Designing a minibinder against an MmcQ-like protein

Our target is an MmcQ-like protein from Pseudomonadota, or possibly one domain of it. The site combines nonpolar side chains on strands and loops with several lysines and arginines.

Target sequence: MTPRQAELLCAGWPGVTMDVKWGHELVFSVGGKMFLVMPMEGGRLAFKVPDERFLELSDQPGIIAAPYLARARWVSVVEPQRFATRELHEHIHTAYGLVRARLTKKLQRELGEWPLPEEKRK

We start from a 67-residue minibinder that meets this site with two helices and two strands.

Starting sequence: SKERLLAELREERRQVEEMLRMAARNGGIFDGFFEGVHVVLTSSELNFAHYVLQDEIADAEKEIAAQ

The two are predicted to dock like this:
């Protein structure tokens, strides 16, 4: 997944902002809280995952616990080519939802309805 | 417990801050070990970790205060 693909994916989501931080990292935020970080030149990407999925995801070839962020439940996809683009999109969508859910209720209301129509959550 | 989580996050933040200081003395590169695995981390990657840890710590502090 490229930085441009990530930008196109996230741009339509309520309240998404993008910044370049530390000279080299493209940072995607909602409500001022980061949910996806990747080098501007591409390659790896890092995002927050659900508590219950952290061990499974971090054990997959090409995914590690993001350095020093295991307790924060962030993973780094170091070999994104191992995964279908749709699979990476679903992880990023979930990361946005997780971070958005931690914002104040006022801010969440200002961002509008979330999530998209529920499919298979049960 | 939330208190244990907060203590662990604070310790990770302390370690990342030390790694940032080491990277600053080594051309912006930390070269060492994370959970038994050799890693090479830039100051940019360490600053990213520090930023996330600050957010997670603030959230954990808020949750404990609300109990």
């Amino acid at each position: 997944m490229t930085p441009r693909q990530a930008e196109l994916l996230c741009a339509g989501w309520p309240g998404v902002t993008m910044d370049v931080k530390w000279g080299h990292e493209l940072v995607f935020s909602v409500g001022g809280k980061m949910f996806l970080v990747m080098p501007m030149e591409g390659g790896r990407l890092a995002f927050k995952v659900p508590d219950e999925r952290f061990l499974e995801l971090s054990d997959q070839p090409g995914i590690i616990a993001a350095p020093y962020l295991a307790r924060a439940r962030w993973v780094s996809v170091v070999e994104p080519q191992r995964f279908a683009t749709r699979e990476l999109h679903e992880h990023i969508h979930t990361a946005y939802g997780l971070v958005r859910a931690r914002l104040t209720k006022k801010l969440q209301r200002e961002l509008g309805e979330w999530p998209l129509p529920e499919e298979k959550r049960k | 417990s939330k208190e244990r989580l907060l203590a662990e996050l604070r310790e990770e933040r302390r370690q990342v801050e030390e790694m940032l200081r080491m990277a600053a003395r080594n051309g912006g590169i930390f070269d060492g070990f994370f959970e038994g695995v050799h890693v090479v981390l830039t100051s940019s990657e360490l600053n990213f970790a520090h930023y996330v840890l600050q957010d997670e710590i603030a959230d954990a502090e808020k949750e404990i205060a609300a109990q």

Every structure and binding effect here is a computed prediction, and none is a measurement. Each variant makes replacements in the best binder so far, which we call the template.

1. The binder bearing E56H+D59Q is predicted to perform like the template. Binder Glu56 and Asp59 form salt bridges with the target's Lys48 and Lys33 respectively, and both with its Arg102. All of these go, although a new bridge from binder Asp55 to target Lys33 may compensate. We keep the template.

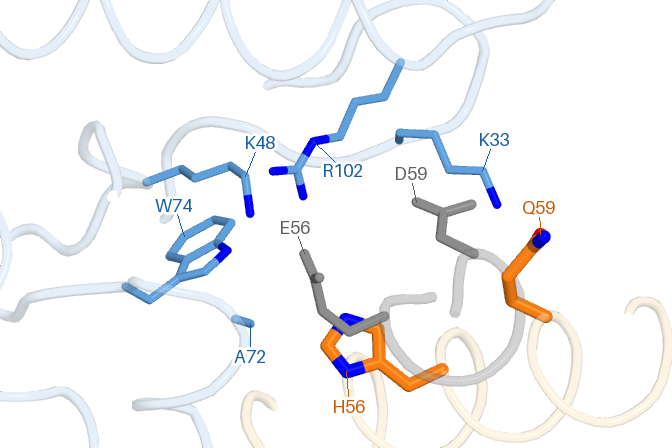
E56H+D59Q, with old side chains gray, new ones orange, and target residues including Lys33, Lys48 and Arg102 blue. Only one of the repeated predictions is pictured each time, with dashes for its possible hydrogen bonds; a bond that most other predictions lack is treated as absent in the text.

2. It would seem that N47L+E56S leaves predicted affinity about where it was, so the template stays. Binder Leu47 rests against target Trp22, as the asparagine does. The short Ser56 gives up the glutamate's salt bridges, again suggesting that the binder can spare them.

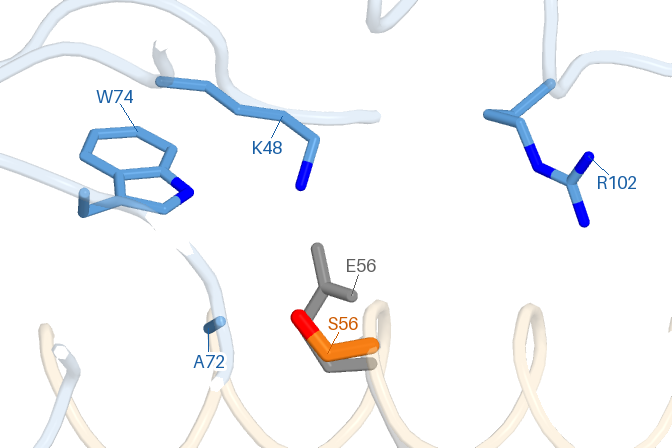
E56S beside target Lys48, Ala72 and Arg102.

3. Next to the template, the A49L+E56K variant is predicted to bind worse, and we drop it. It has no reliable pose from which to read contacts. A lysine facing target Lys48 and Arg102 may be repelled, but the larger residue beside target Leu69 could also contribute.

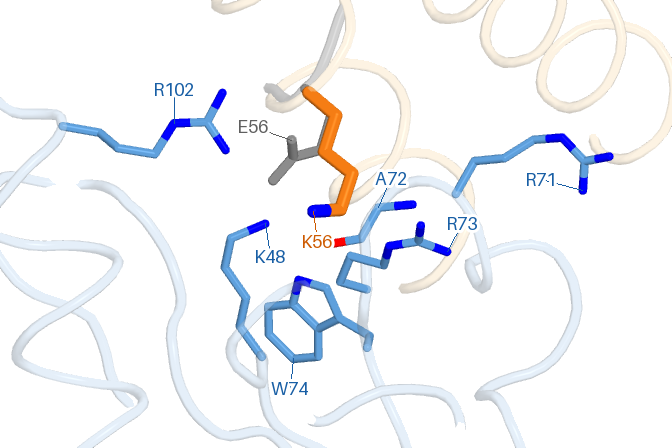
E56K laid onto the earlier design's pose, near target Lys48 and Arg102.

4. L9F+F34H in the binder: predicted to bind far better, and this becomes our template. Where binder Leu9 only grazes target Arg71, Phe9 lies against both that arginine and target Ala72. Binder His34 keeps the contact with target Tyr68 and adds a hydrogen bond. The broader ring, the polar ring or both could explain the gain.

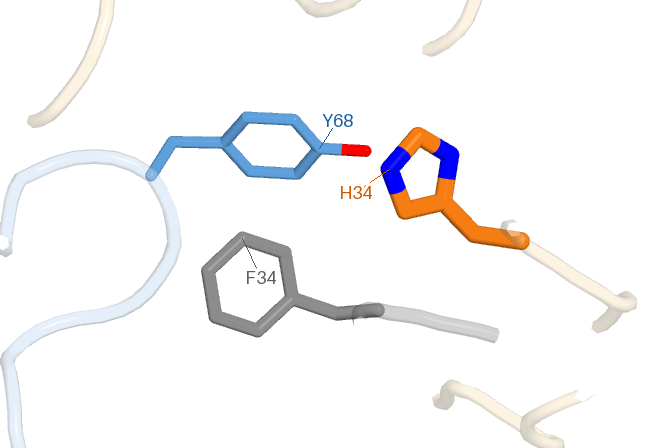
F34H beside target Tyr68, with the earlier binder laid onto the variant's pose.

5. For V16P+H34F+L41I, the computed verdict is strongly detrimental, and the template stands. All three original side chains touch target Tyr68, whereas the variant cannot be placed with confidence. Proline may disrupt the binder's first helix, though we cannot separate it from its companions.

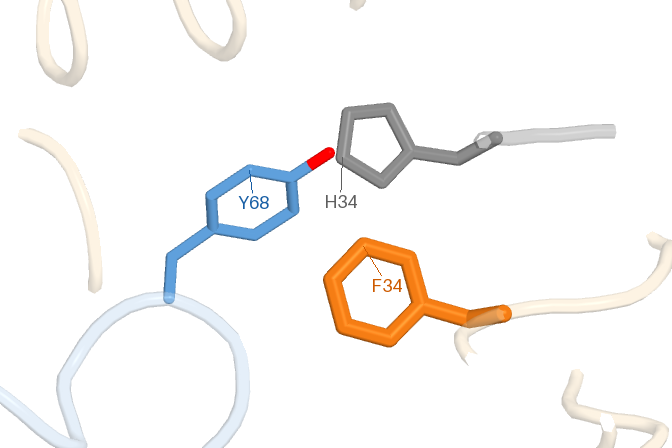
H34F laid onto the earlier design's pose, beside target Tyr68.

6. The binder bearing R4V+E8Q is expected to match the template, which we retain. Binder position 4 has no lasting target contact either way. Binder Gln8 trades a salt bridge with target Arg71 for a hydrogen bond, so a neutral polar partner seems sufficient.

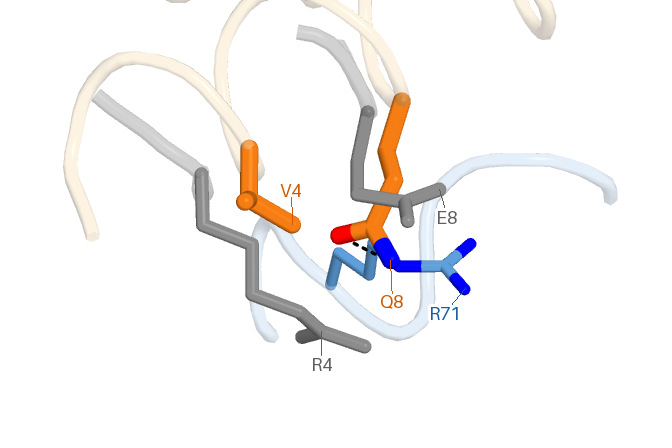
R4V+E8Q, shown with target Arg71.

7. It would seem that E12L+F33Y+Y51S leaves predicted affinity higher, and we carry all three forward. Binder Leu12 gives up a salt bridge to target Arg71, and binder Tyr33, like its predecessor, makes no steady contact. Binder Ser51 still meets target Trp22 and Met34 but loses Lys21. These contacts do not explain the improvement.

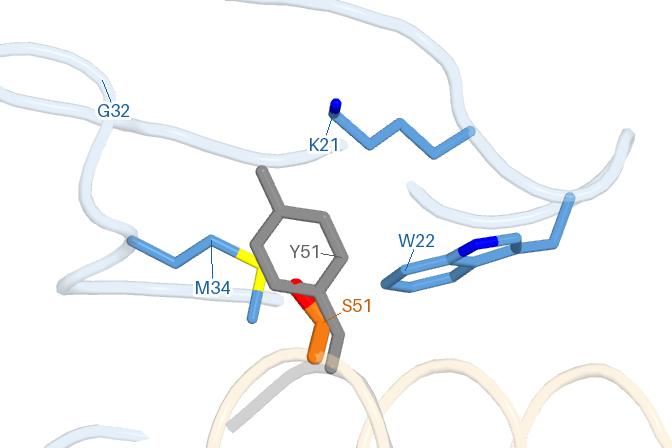
Y51S among target Lys21, Trp22 and Met34.

8. Next to the template, the F48Q+L53A variant is predicted to bind far worse, and we discard it. Binder Phe48 sits among target Trp22, Met34, Val37, Ala46, Leu69 and Trp74; glutamine keeps only Trp22, Val37 and Leu69. Shortening binder Leu53 also removes its contact with target Leu69. Together, the replacements probably leave this hydrophobic surface poorly covered.

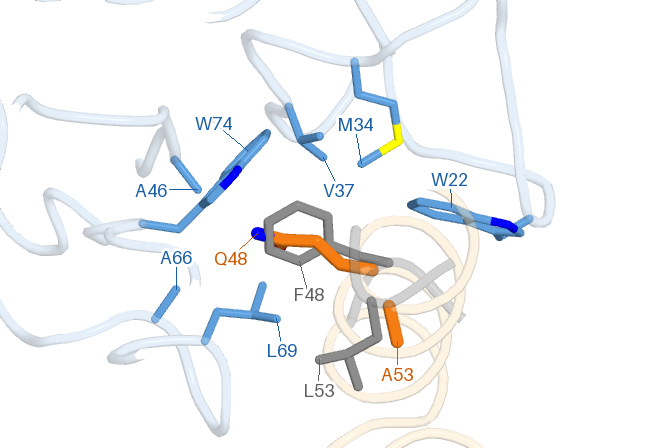
F48Q+L53A with target residues including Trp22, Met34, Leu69 and Trp74.

9. N47V+V52F in the binder: a far poorer predicted binder, so neither is kept. Binder Val47 still touches target Trp22. Binder Phe52 adds target Met34 and Ala72 to the valine's partners, Leu69 and Trp74. Meanwhile, binder Phe48 loses target Ala46, and binder Ser44 moves its hydrogen bond from the target's Trp22 backbone to its Glu25. The bulky ring may be displacing the helix.

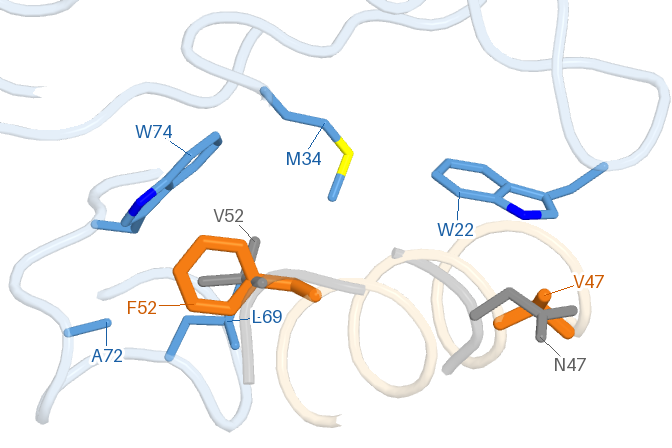
N47V+V52F with target Trp22, Met34, Leu69, Ala72 and Trp74.

10. For M19A+D31T, the computed verdict is beneficial, giving us a new template. Binder Ala19 largely gives up the methionine's contact with target Tyr68, and binder position 31 stays off the interface. Yet binder His34 now hydrogen-bonds to that tyrosine's backbone, and binder Leu46 settles against the same residue. Perhaps the smaller alanine makes room.

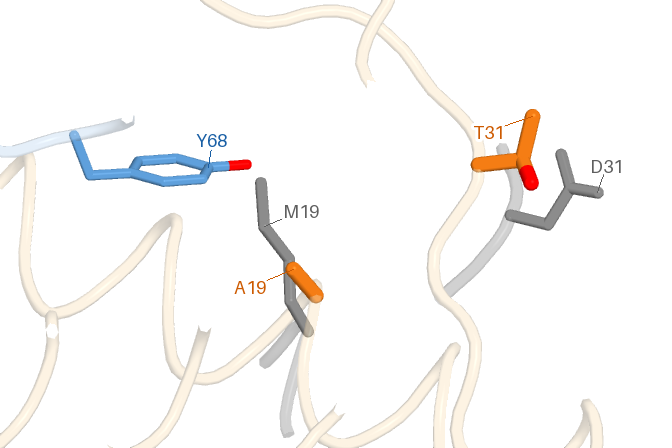
M19A+D31T, shown with target Tyr68.

11. The binder bearing H34F+E56Y is predicted to underperform the template, and we set it aside. Binder Phe34 touches target Tyr68 but cannot make the histidine's hydrogen bond. Binder Tyr56 meets target Lys48 and Arg102 without pairing charges. Since earlier variants tolerate losing those bridges, suspicion falls on the phenylalanine or the new tyrosine's bulk.

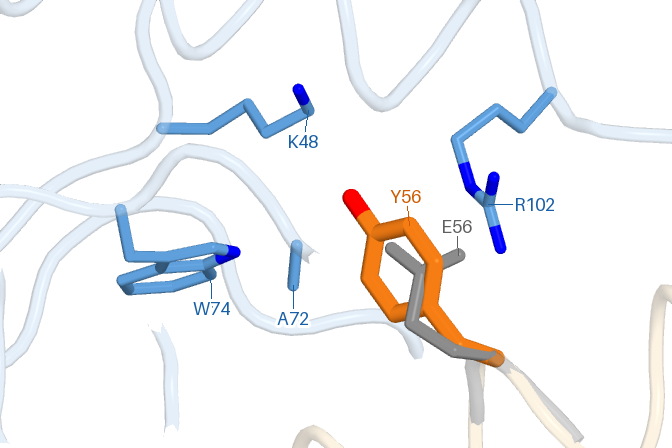
E56Y beside target Lys48, Ala72 and Arg102.

12. It would seem that L5Y+H34M leaves modelled affinity about level, and the template holds. Binder Tyr5 leans on target Arg71, as leucine does. Binder Met34 loses the backbone hydrogen bond but touches both Pro67 and Tyr68 of the target, so packing may substitute for that bond.

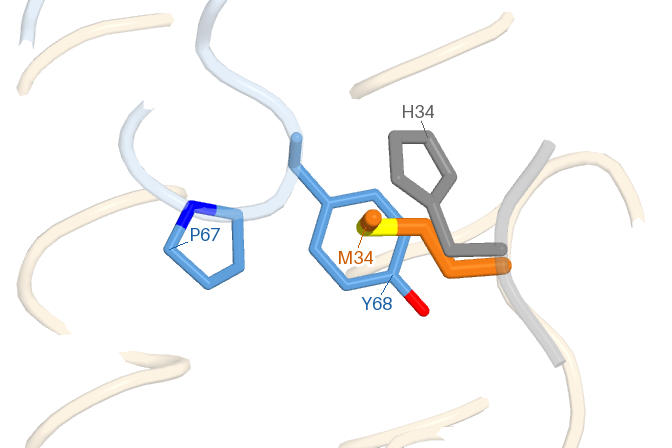
H34M beside target Pro67 and Tyr68.

13. Next to the template, the E8Y+L46V variant is expected to bind worse, so we pass it over. Binder Tyr8 touches target Arg71 without the salt bridge. The shorter binder Val46 no longer reaches target Tyr68, and binder His34 loses its hydrogen bond there. Either replacement could be responsible.

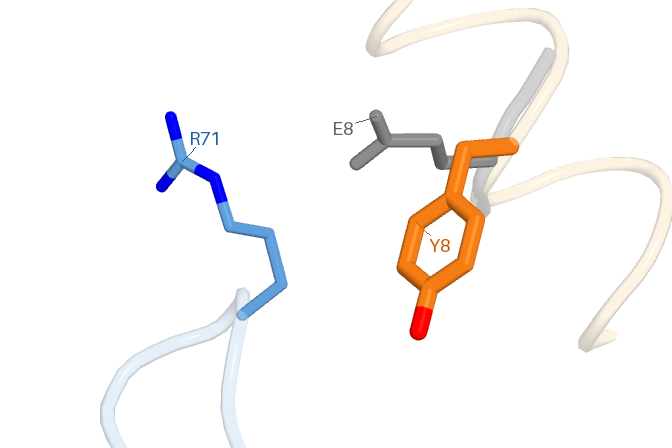
E8Y beside target Arg71.

14. L5V+F9M+L53V in the binder: predicted to bind less well, and the template remains. Binder Val5 lets go of target Arg71, binder Met9 loses target Ala72, and binder Val53 only brushes target Leu69. The hydrogen bond from binder His34 also disappears. All three side chains shrink, which plausibly loosens the fit.

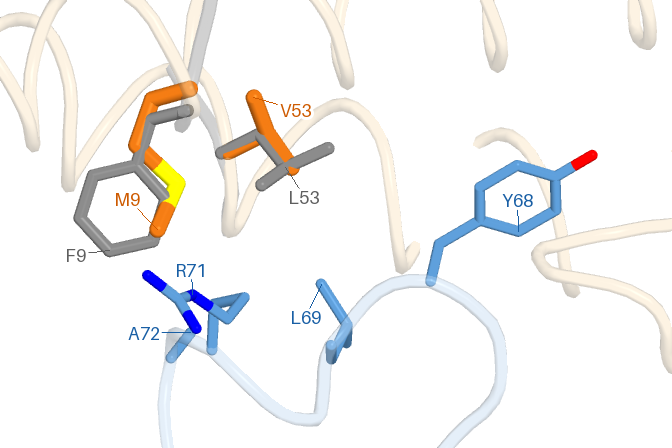
F9M+L53V with target Tyr68, Leu69, Arg71 and Ala72.

15. For F9Y+D59G, the computed verdict is inconsequential, and we stay with the template. Binder Tyr9 preserves the ring's contacts with target Arg71 and Ala72 and adds a hydrogen bond to the arginine's backbone. Glycine removes the salt bridges of binder Asp59, while binder Asp55 again picks up target Lys33, possibly offsetting the loss.

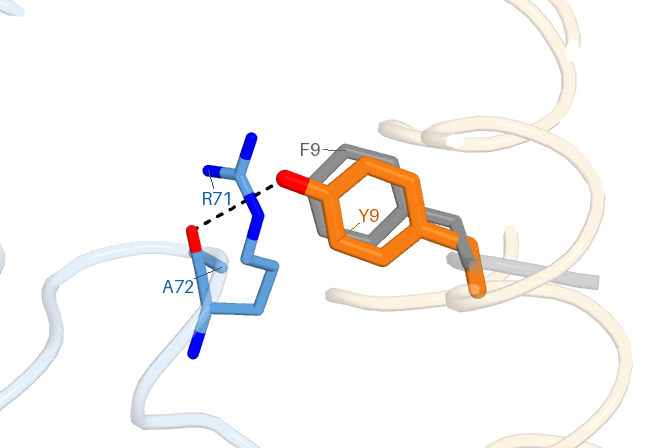
F9Y beside target Arg71 and Ala72.

16. The binder bearing L41H+E56D is predicted to underperform the template and goes no further. Binder His41 keeps the leucine's contacts with target Pro67 and Tyr68, but the binder's Gln15 contact and His34 hydrogen bond to that tyrosine vanish. Binder Asp56 loses the salt bridges. As those seem dispensable, a polar ring in the leucine's place may be the greater problem.

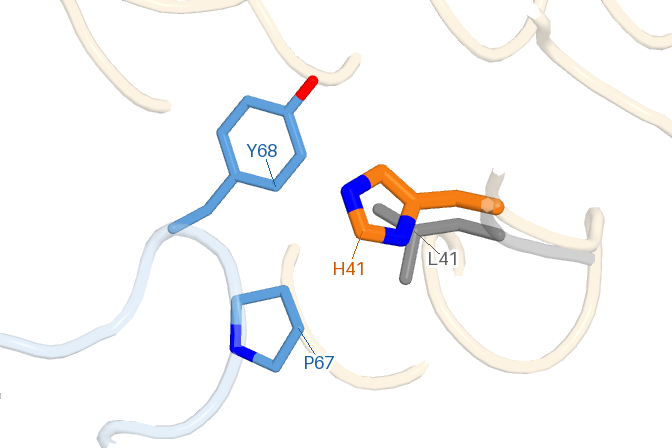
L41H beside target Pro67 and Tyr68.

17. It would seem that A49M+D55H leaves predicted affinity much as it was, so the template is unchanged. Binder Met49 reaches target Pro67 as well as Leu69, while binder position 55 still only skims the surface. Target Tyr68 gains binder Leu12 and loses binder Leu46, so the changes may cancel.

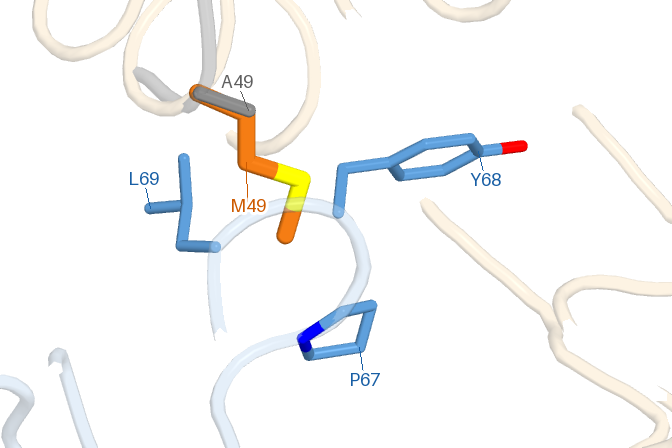
A49M beside target Pro67, Tyr68 and Leu69.

18. Next to the template, the L12W+L46K variant is predicted to bind far worse, and we leave it behind. Binder Trp12 and Ala49 now press on target Tyr68, but binder Gln15, His34 and position 46 no longer pack there. The large ring may crowd its neighbours, or the lysine's charge may be unwelcome in a nonpolar spot.

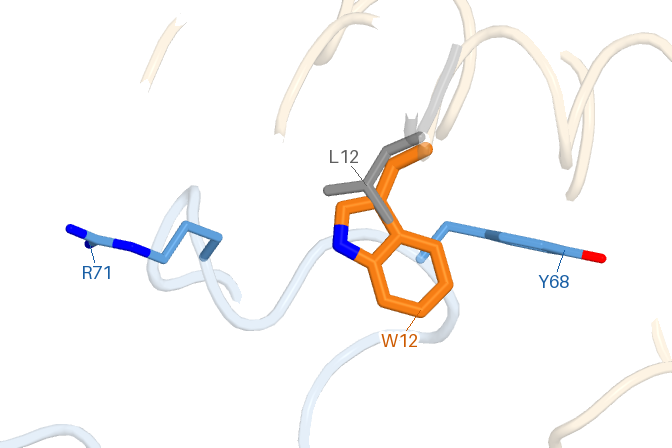
L12W beside target Tyr68 and Arg71.

The best design overall is variant 10, which carries L9F+E12L+M19A+D31T+F33Y+F34H+Y51S. It is predicted to bind far better than the start, and its interface is modelled with confidence.

Final sequence: SKERLLAEFRELRRQVEEALRMAARNGGIFTGYHEGVHVVLTSSELNFAHSVLQDEIADAEKEIAAQ

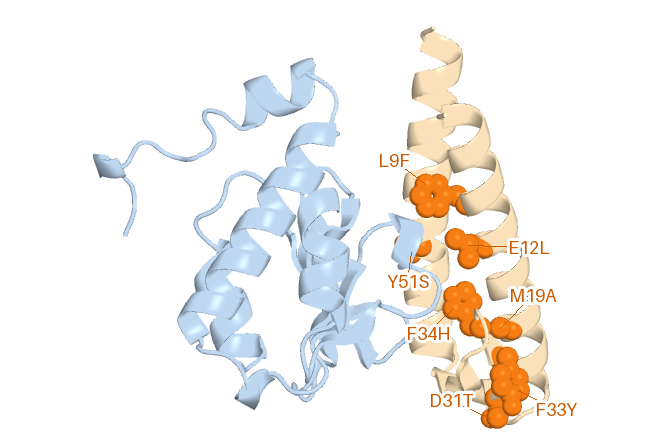
The final complex, with the target pale blue, the binder pale orange, and side chains that differ from the start as orange spheres.

So what does this target want? Our replacements always come in groups, so each preference is an inference. On the binder's second helix, the predictions favor a hydrophobic core of aromatic Phe48, compact Val52 and Leu53, covering the target's surface around Trp22, Leu69 and Trp74. On the first helix, they favor phenylalanine or tyrosine at binder position 9, against target Arg71 and Ala72, with glutamate or glutamine at binder position 8.

Around target Tyr68, they favor the binder's Val16, Leu41 and Leu46, with histidine or methionine at position 34. Small residues at binder positions 19 and 51 accompany gains, so more contact is not always better. The salt bridges from binder positions 56 and 59 appear optional, although variants with lysine, tyrosine or aspartate at 56 fare worse.

In the binder, the predictions argue against proline in the first helix, polar or charged residues at 41, 46 and 48, shorter side chains at 46 and 53, and bulky rings at 12 and 52.